An antibody Fv against a RelE/ParE family toxin

The surface our binder covers is part helix and part strand, with hydrophobic side chains lying among charged and polar ones. It belongs to a type II toxin-antitoxin system RelE/ParE family toxin from Cytophagales, and our sequence may be just one domain of that protein.

Here is the target: MIVARVIWTEEAFVDLECIHEFIAQHSPKNAHQIIQNILSRTHQLEEFPQSGAIEQTLVKRNQEYRYLVEGNYKIIYSYHAQIQTVYIKVIFDTRSDPEELLKVT

And here is the starting Fv: VH: QVQLQQPGAELVKPGASVKLSCKASGYRFTWYPIHWVKQRPGRGLEWIGRITPIAGNAAYNEKFKSKATLQVDKPSSTAYMQLSSLTSEDSAVYYCARDYLPEMPSFAYWGQGTTLTVSS VL: QAVVTQESALTTSPGETVTLTCRSSTGAITTDNYANWVQEKPDHLFTGLIGGTSHRFPGVPARFSGSLIGDKAALTITGGQTEDEAIYFCALAEGTVDVFGGGTKLTVL

Binder residues carry H: or L: for the heavy or light chain, numbered sequentially along each; residues without a prefix are the target's. Every structure and every effect on binding is a computer prediction, with nothing measured. We compare each mutant with the parent, the best design so far.

We begin with H:T30R/L:T96D. H:T30 grazes Q36 and L39, while L:T96 rests on I2, A4 and Q84. With these swaps, predicted affinity falls steeply. No reliable pose emerges, but a charge beside I2 and A4 is plausibly unwelcome.

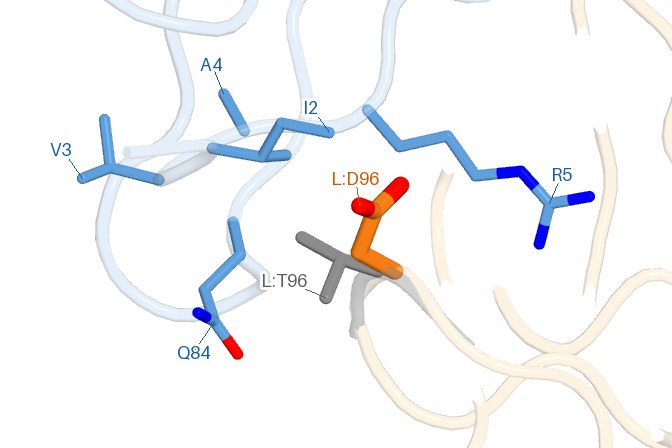
L:T96D laid onto the parent's pose near I2, A4 and Q84, with the old side chain gray, the new one orange and target residues blue. Throughout, dashed lines are the polar contacts of just the one model drawn; only those that persist from model to model count as bonds in the text.

Next comes H:I54N/H:M104V. H:I54 lies against helical Q36, L39, S40 and H43; H:M104 has no steady contact. The modelled grip is greatly loosened. The binder cannot be placed confidently, perhaps because asparagine is too polar for the patch around L39.

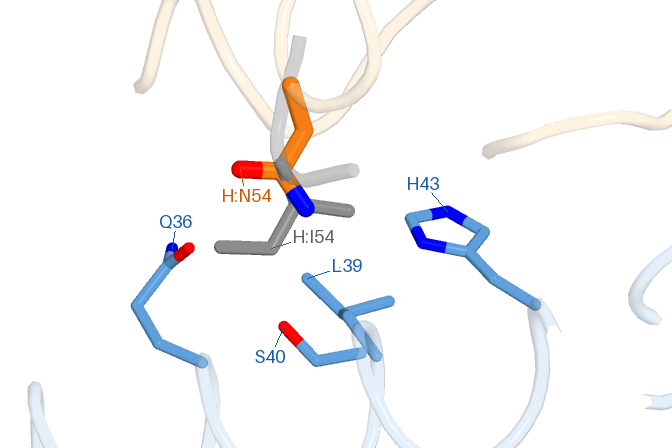
H:I54N with Q36, L39, S40 and H43.

In L:Y34F/L:T96V, the tyrosine touches I7 and the threonine I2, A4 and Q84. The pair renders the binder more potent in the prediction, and this becomes the parent. Both positions keep their partners, L:F34 adds Y87, H:Y32 reaches F13, and the L:G95 backbone hydrogen-bonds to R5. Each swap removes a hydroxyl, which probably suits these greasy neighbours, though we cannot divide the credit.

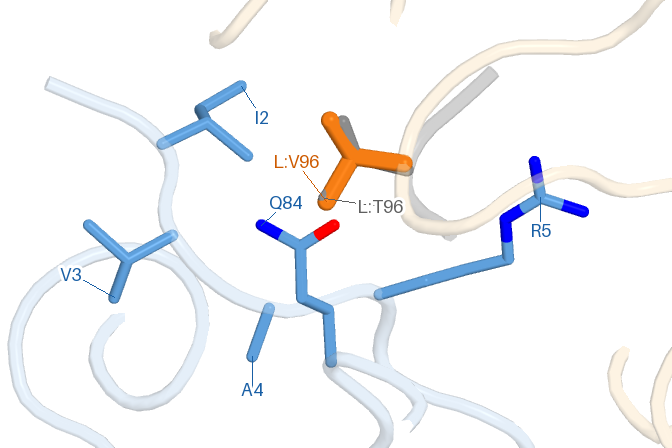
L:T96V with I2, A4 and Q84.

Now take H:W31R/H:A55T/L:G95Y. The CDR-H1 tryptophan spans F13, L16, E17, H20, I35 and L39; H:A55 touches H43, and L:G95 makes that bond to R5. Computed affinity drops sharply, with no trustworthy pose. Arginine seems a poor substitute on so hydrophobic a patch, but either companion could contribute.

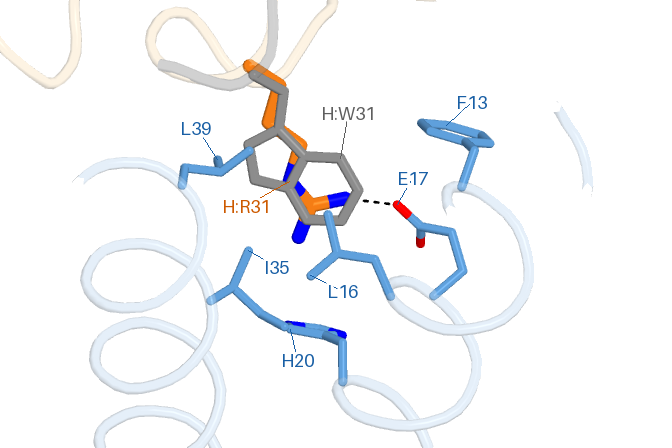
H:W31R with F13, L16, I35 and L39.

H:W31F/H:R50N changes the same tryptophan, along with an arginine that presses against R5 despite their like charges. The predicted hold is much weakened. Again the pose is uncertain; phenylalanine may be too small to span the patch, or the arginine may be missed.

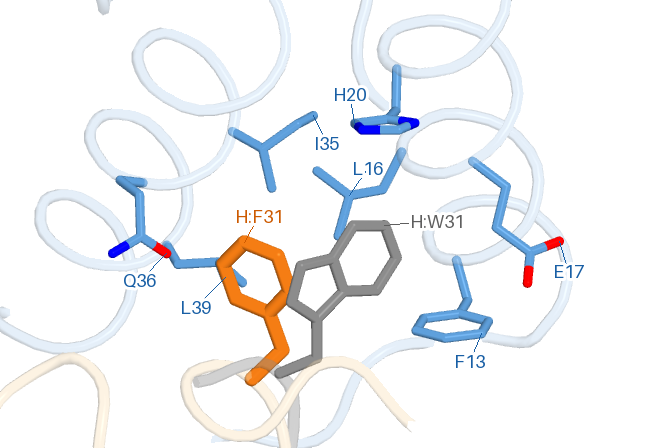
H:W31F laid onto the parent's pose near F13, L16, I35 and L39.

H:R28S/H:R50E replaces that arginine and another, which lies on H20 and hydrogen-bonds to it. This leaves the binder far less potent in the model. H:E50 does form a salt bridge with R5, but H:S28 has no steady partner, and the contacts of H:W31 with E17, H:Y32 with F13 and L:G95 with R5 disappear. An attractive charge pair apparently cannot make up for the rest.

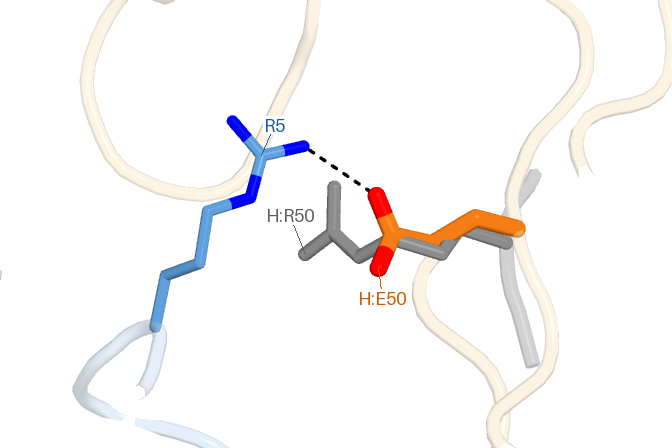
H:R50E with R5.

In H:R50K/L:A93Y, both old residues meet R5, the alanine only just. Expected affinity falls a long way. Yet H:K50 bridges to E46, and L:Y93 packs against R5 and I7 while hydrogen-bonding to T85 and the Q84 backbone. Meanwhile L:G95 and L:V97 lose their backbone bonds to R5, and L:V96 leaves I2. The bulky tyrosine may be prying CDR-L3 away.

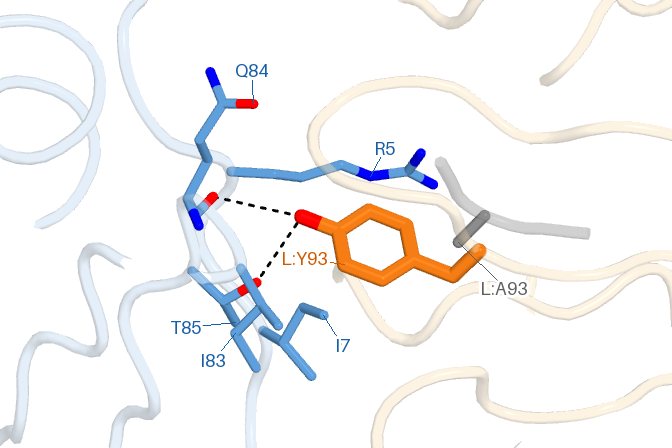
L:A93Y with R5, I7, Q84 and T85.

H:W31I/H:T52H alters the broadly packed tryptophan and a threonine that brushes H43 and E46. The computed grip is greatly loosened. H:I31 now sits on E10, F13, V14 and E17, H:H52 meets F13, and H:R28 pairs with E17. The heavy chain seems to have slid off the patch around L16, I35 and L39.

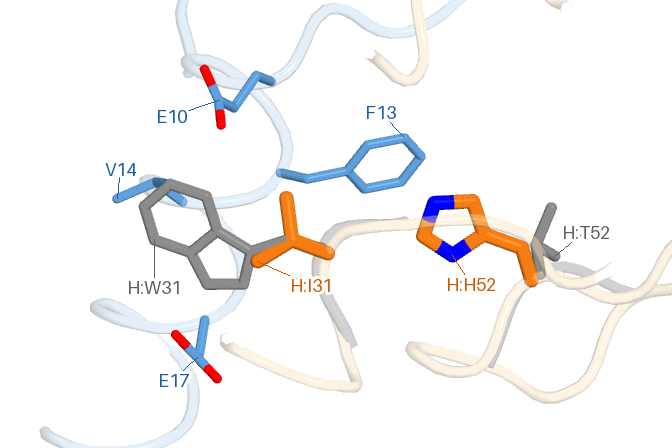
H:W31I/H:T52H with E10, F13, V14 and E17, the old binder laid onto the new pose.

With H:R28K/H:N57D, we change the arginine on H20 and an asparagine skimming H43, E46 and E47. The mutant is predicted to bind far less potently. H:K28 bridges to E17, H:D57 touches H43 close to the like charge of E46, and the pose shifts, taking H:W31 off L16, I35 and L39. Repulsion from E46 could be part of the cause.

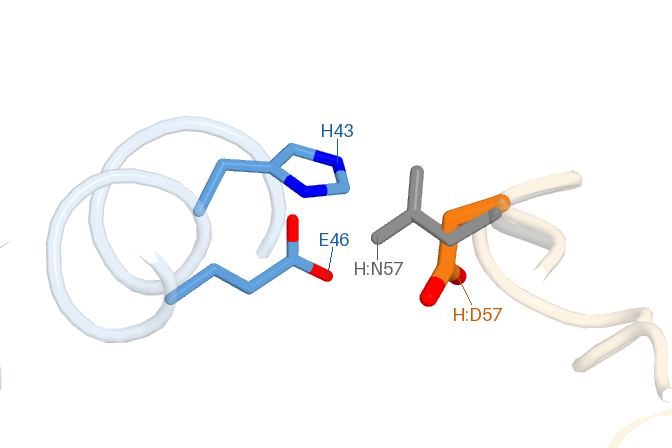
H:N57D with H43 and E46, the old binder laid onto the new pose.

Consider H:I54G/L:D98N. The isoleucine covers Q36, L39 and S40, and the aspartate forms a salt bridge with R5. Predicted affinity plunges, and no dependable pose remains. Losing either the packing or the charge could account for it.

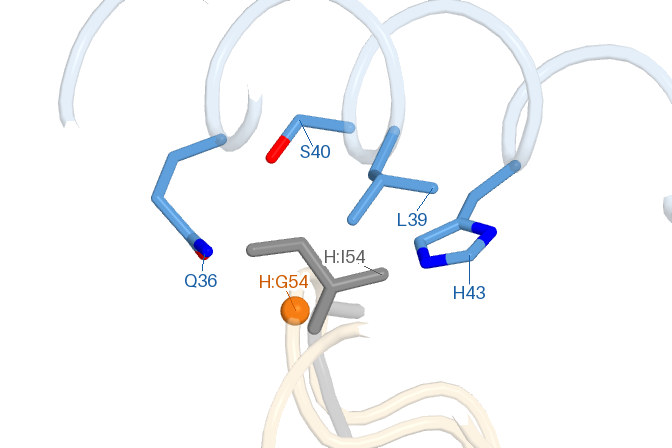
H:I54G with Q36, L39, S40 and H43.

H:T52V/H:N57D/L:D98V changes that same aspartate and the two light contacts near H43 and E46. The modelled hold is much weakened. Without a confident pose we can only suspect the missing salt bridge and the acid introduced near E46.

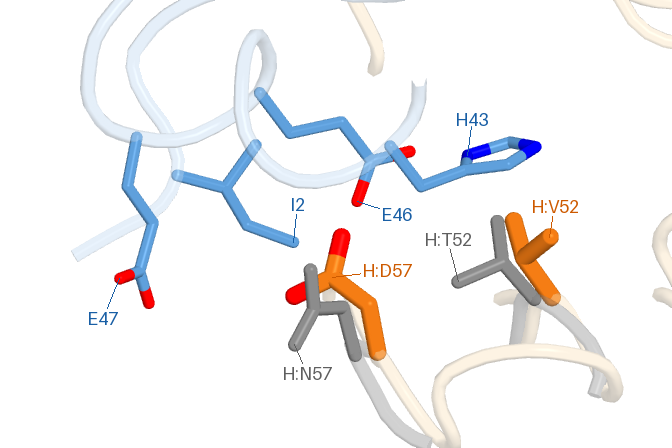
H:N57D/H:T52V laid onto the parent's pose near H43, E46 and E47.

In H:Y32E/L:V97W, the tyrosine rests on F13 and the valine's backbone bonds to R5. These swaps render the binder far less potent by computation. L:W97 keeps the backbone bond, but H:E32 finds no steady partner, H:L101 leaves F13, and H:W31 and H:I54 lose E17 and S40. Packing on the helices seems to suffer.

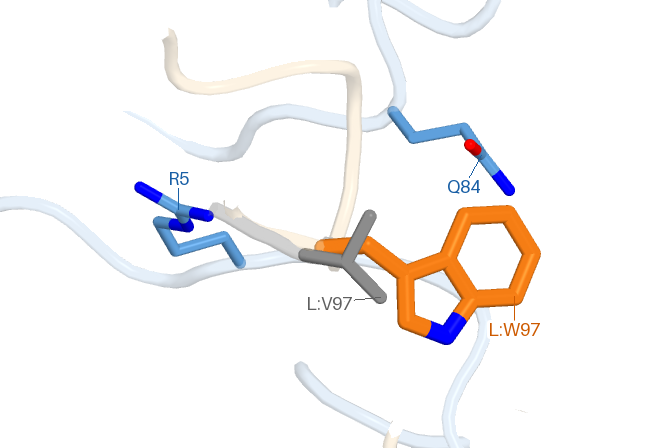
L:V97W with R5 and Q84.

Then we have H:R28L/H:N57L/L:D32W. H:R28 holds H20, H:N57 skims H43, E46 and E47, and L:D32 touches I83 and hydrogen-bonds to Y87. Predicted affinity stays about where it was, so the parent stands. H:L28 loses H20, H:L57 packs on I2, E46 and E47, and L:W32 covers I83 and Y87. H:T52 gains a bond to E46 while L:F34 leaves Y87. Gains and losses may simply cancel.

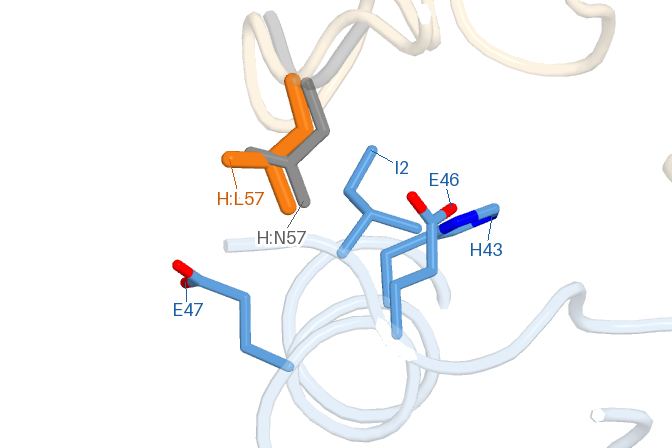
H:N57L with I2, E46 and E47.

H:R28F/H:T52N/H:S106D changes the arginine on H20, the threonine brushing H43 and E46, and a serine with no steady contact. The computed grip is tightened, giving us a new parent. H:F28 lies on H20, H:N52 packs on H43 and hydrogen-bonds to E46, and H:E103 bonds to H43; H:D106 stays clear of the target. A better fit around H43 and E46 may outweigh the lost contacts of H:Y32 with F13, H:P102 with W8 and L:G95 with R5, but no swap is tested alone.

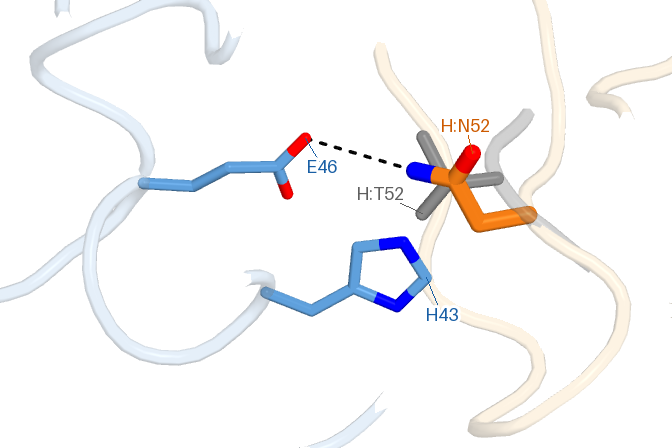
H:T52N with H43 and E46.

In H:I54V/H:L101M, the isoleucine sits on Q36, L39, S40 and H43, and the CDR-H3 leucine on F13. The pair makes the binder more potent in the prediction, and we keep it. H:V54 gives up only H43, while H:M101 holds F13 and reaches E10. Valine preserves the branched hydrophobic shape that asparagine and glycine lack, and flexible methionine may fit the helix better.

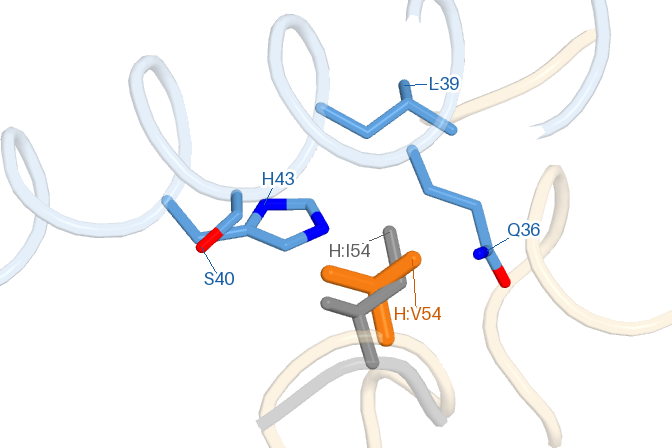
H:I54V with Q36, L39, S40 and H43.

That mutant is the best overall, carrying H:R28F/H:T52N/H:I54V/H:L101M/H:S106D/L:Y34F/L:T96V. Its modelled interface is confident, and its predicted binding far exceeds that of the start.

Here is its sequence: VH: QVQLQQPGAELVKPGASVKLSCKASGYFFTWYPIHWVKQRPGRGLEWIGRINPVAGNAAYNEKFKSKATLQVDKPSSTAYMQLSSLTSEDSAVYYCARDYMPEMPDFAYWGQGTTLTVSS VL: QAVVTQESALTTSPGETVTLTCRSSTGAITTDNFANWVQEKPDHLFTGLIGGTSHRFPGVPARFSGSLIGDKAALTITGGQTEDEAIYFCALAEGVVDVFGGGTKLTVL

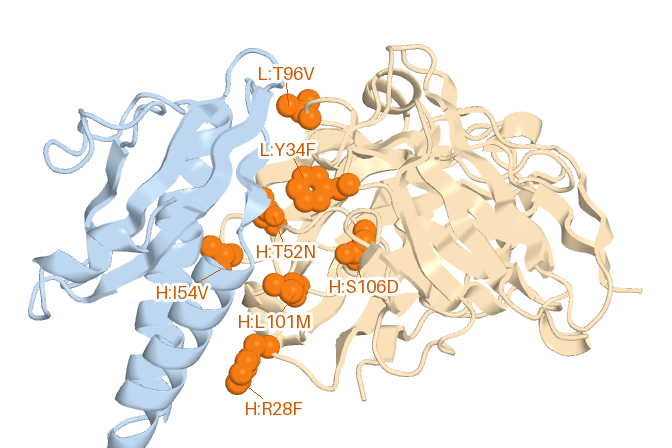
The whole final complex, target pale blue and binder pale orange, with side chains that differ from the start as orange spheres.

So what does this target want? On the helices, the predictions favor tryptophan at H:31 across F13, L16, I35 and L39, a branched hydrophobe at H:54, methionine at H:101 on F13, and room for an aromatic ring at H:28 against H20. Near E46 they favor neutral hydrogen-bonding side chains, such as asparagine at H:52 and H:57. On the strands and adjoining loops, they favor phenylalanine at L:34 on I7 and Y87, valine at L:96 by I2 and A4, and aspartate at L:98 paired with R5.

Since the swaps come in groups, the cautions are inferences too. Avoid charges on the hydrophobic patches, an acid at H:57, and extra bulk in CDR-L3 beside R5. And be slow to replace H:R50: its like charge looks awkward next to R5, yet every mutant lacking it is predicted to bind much worse.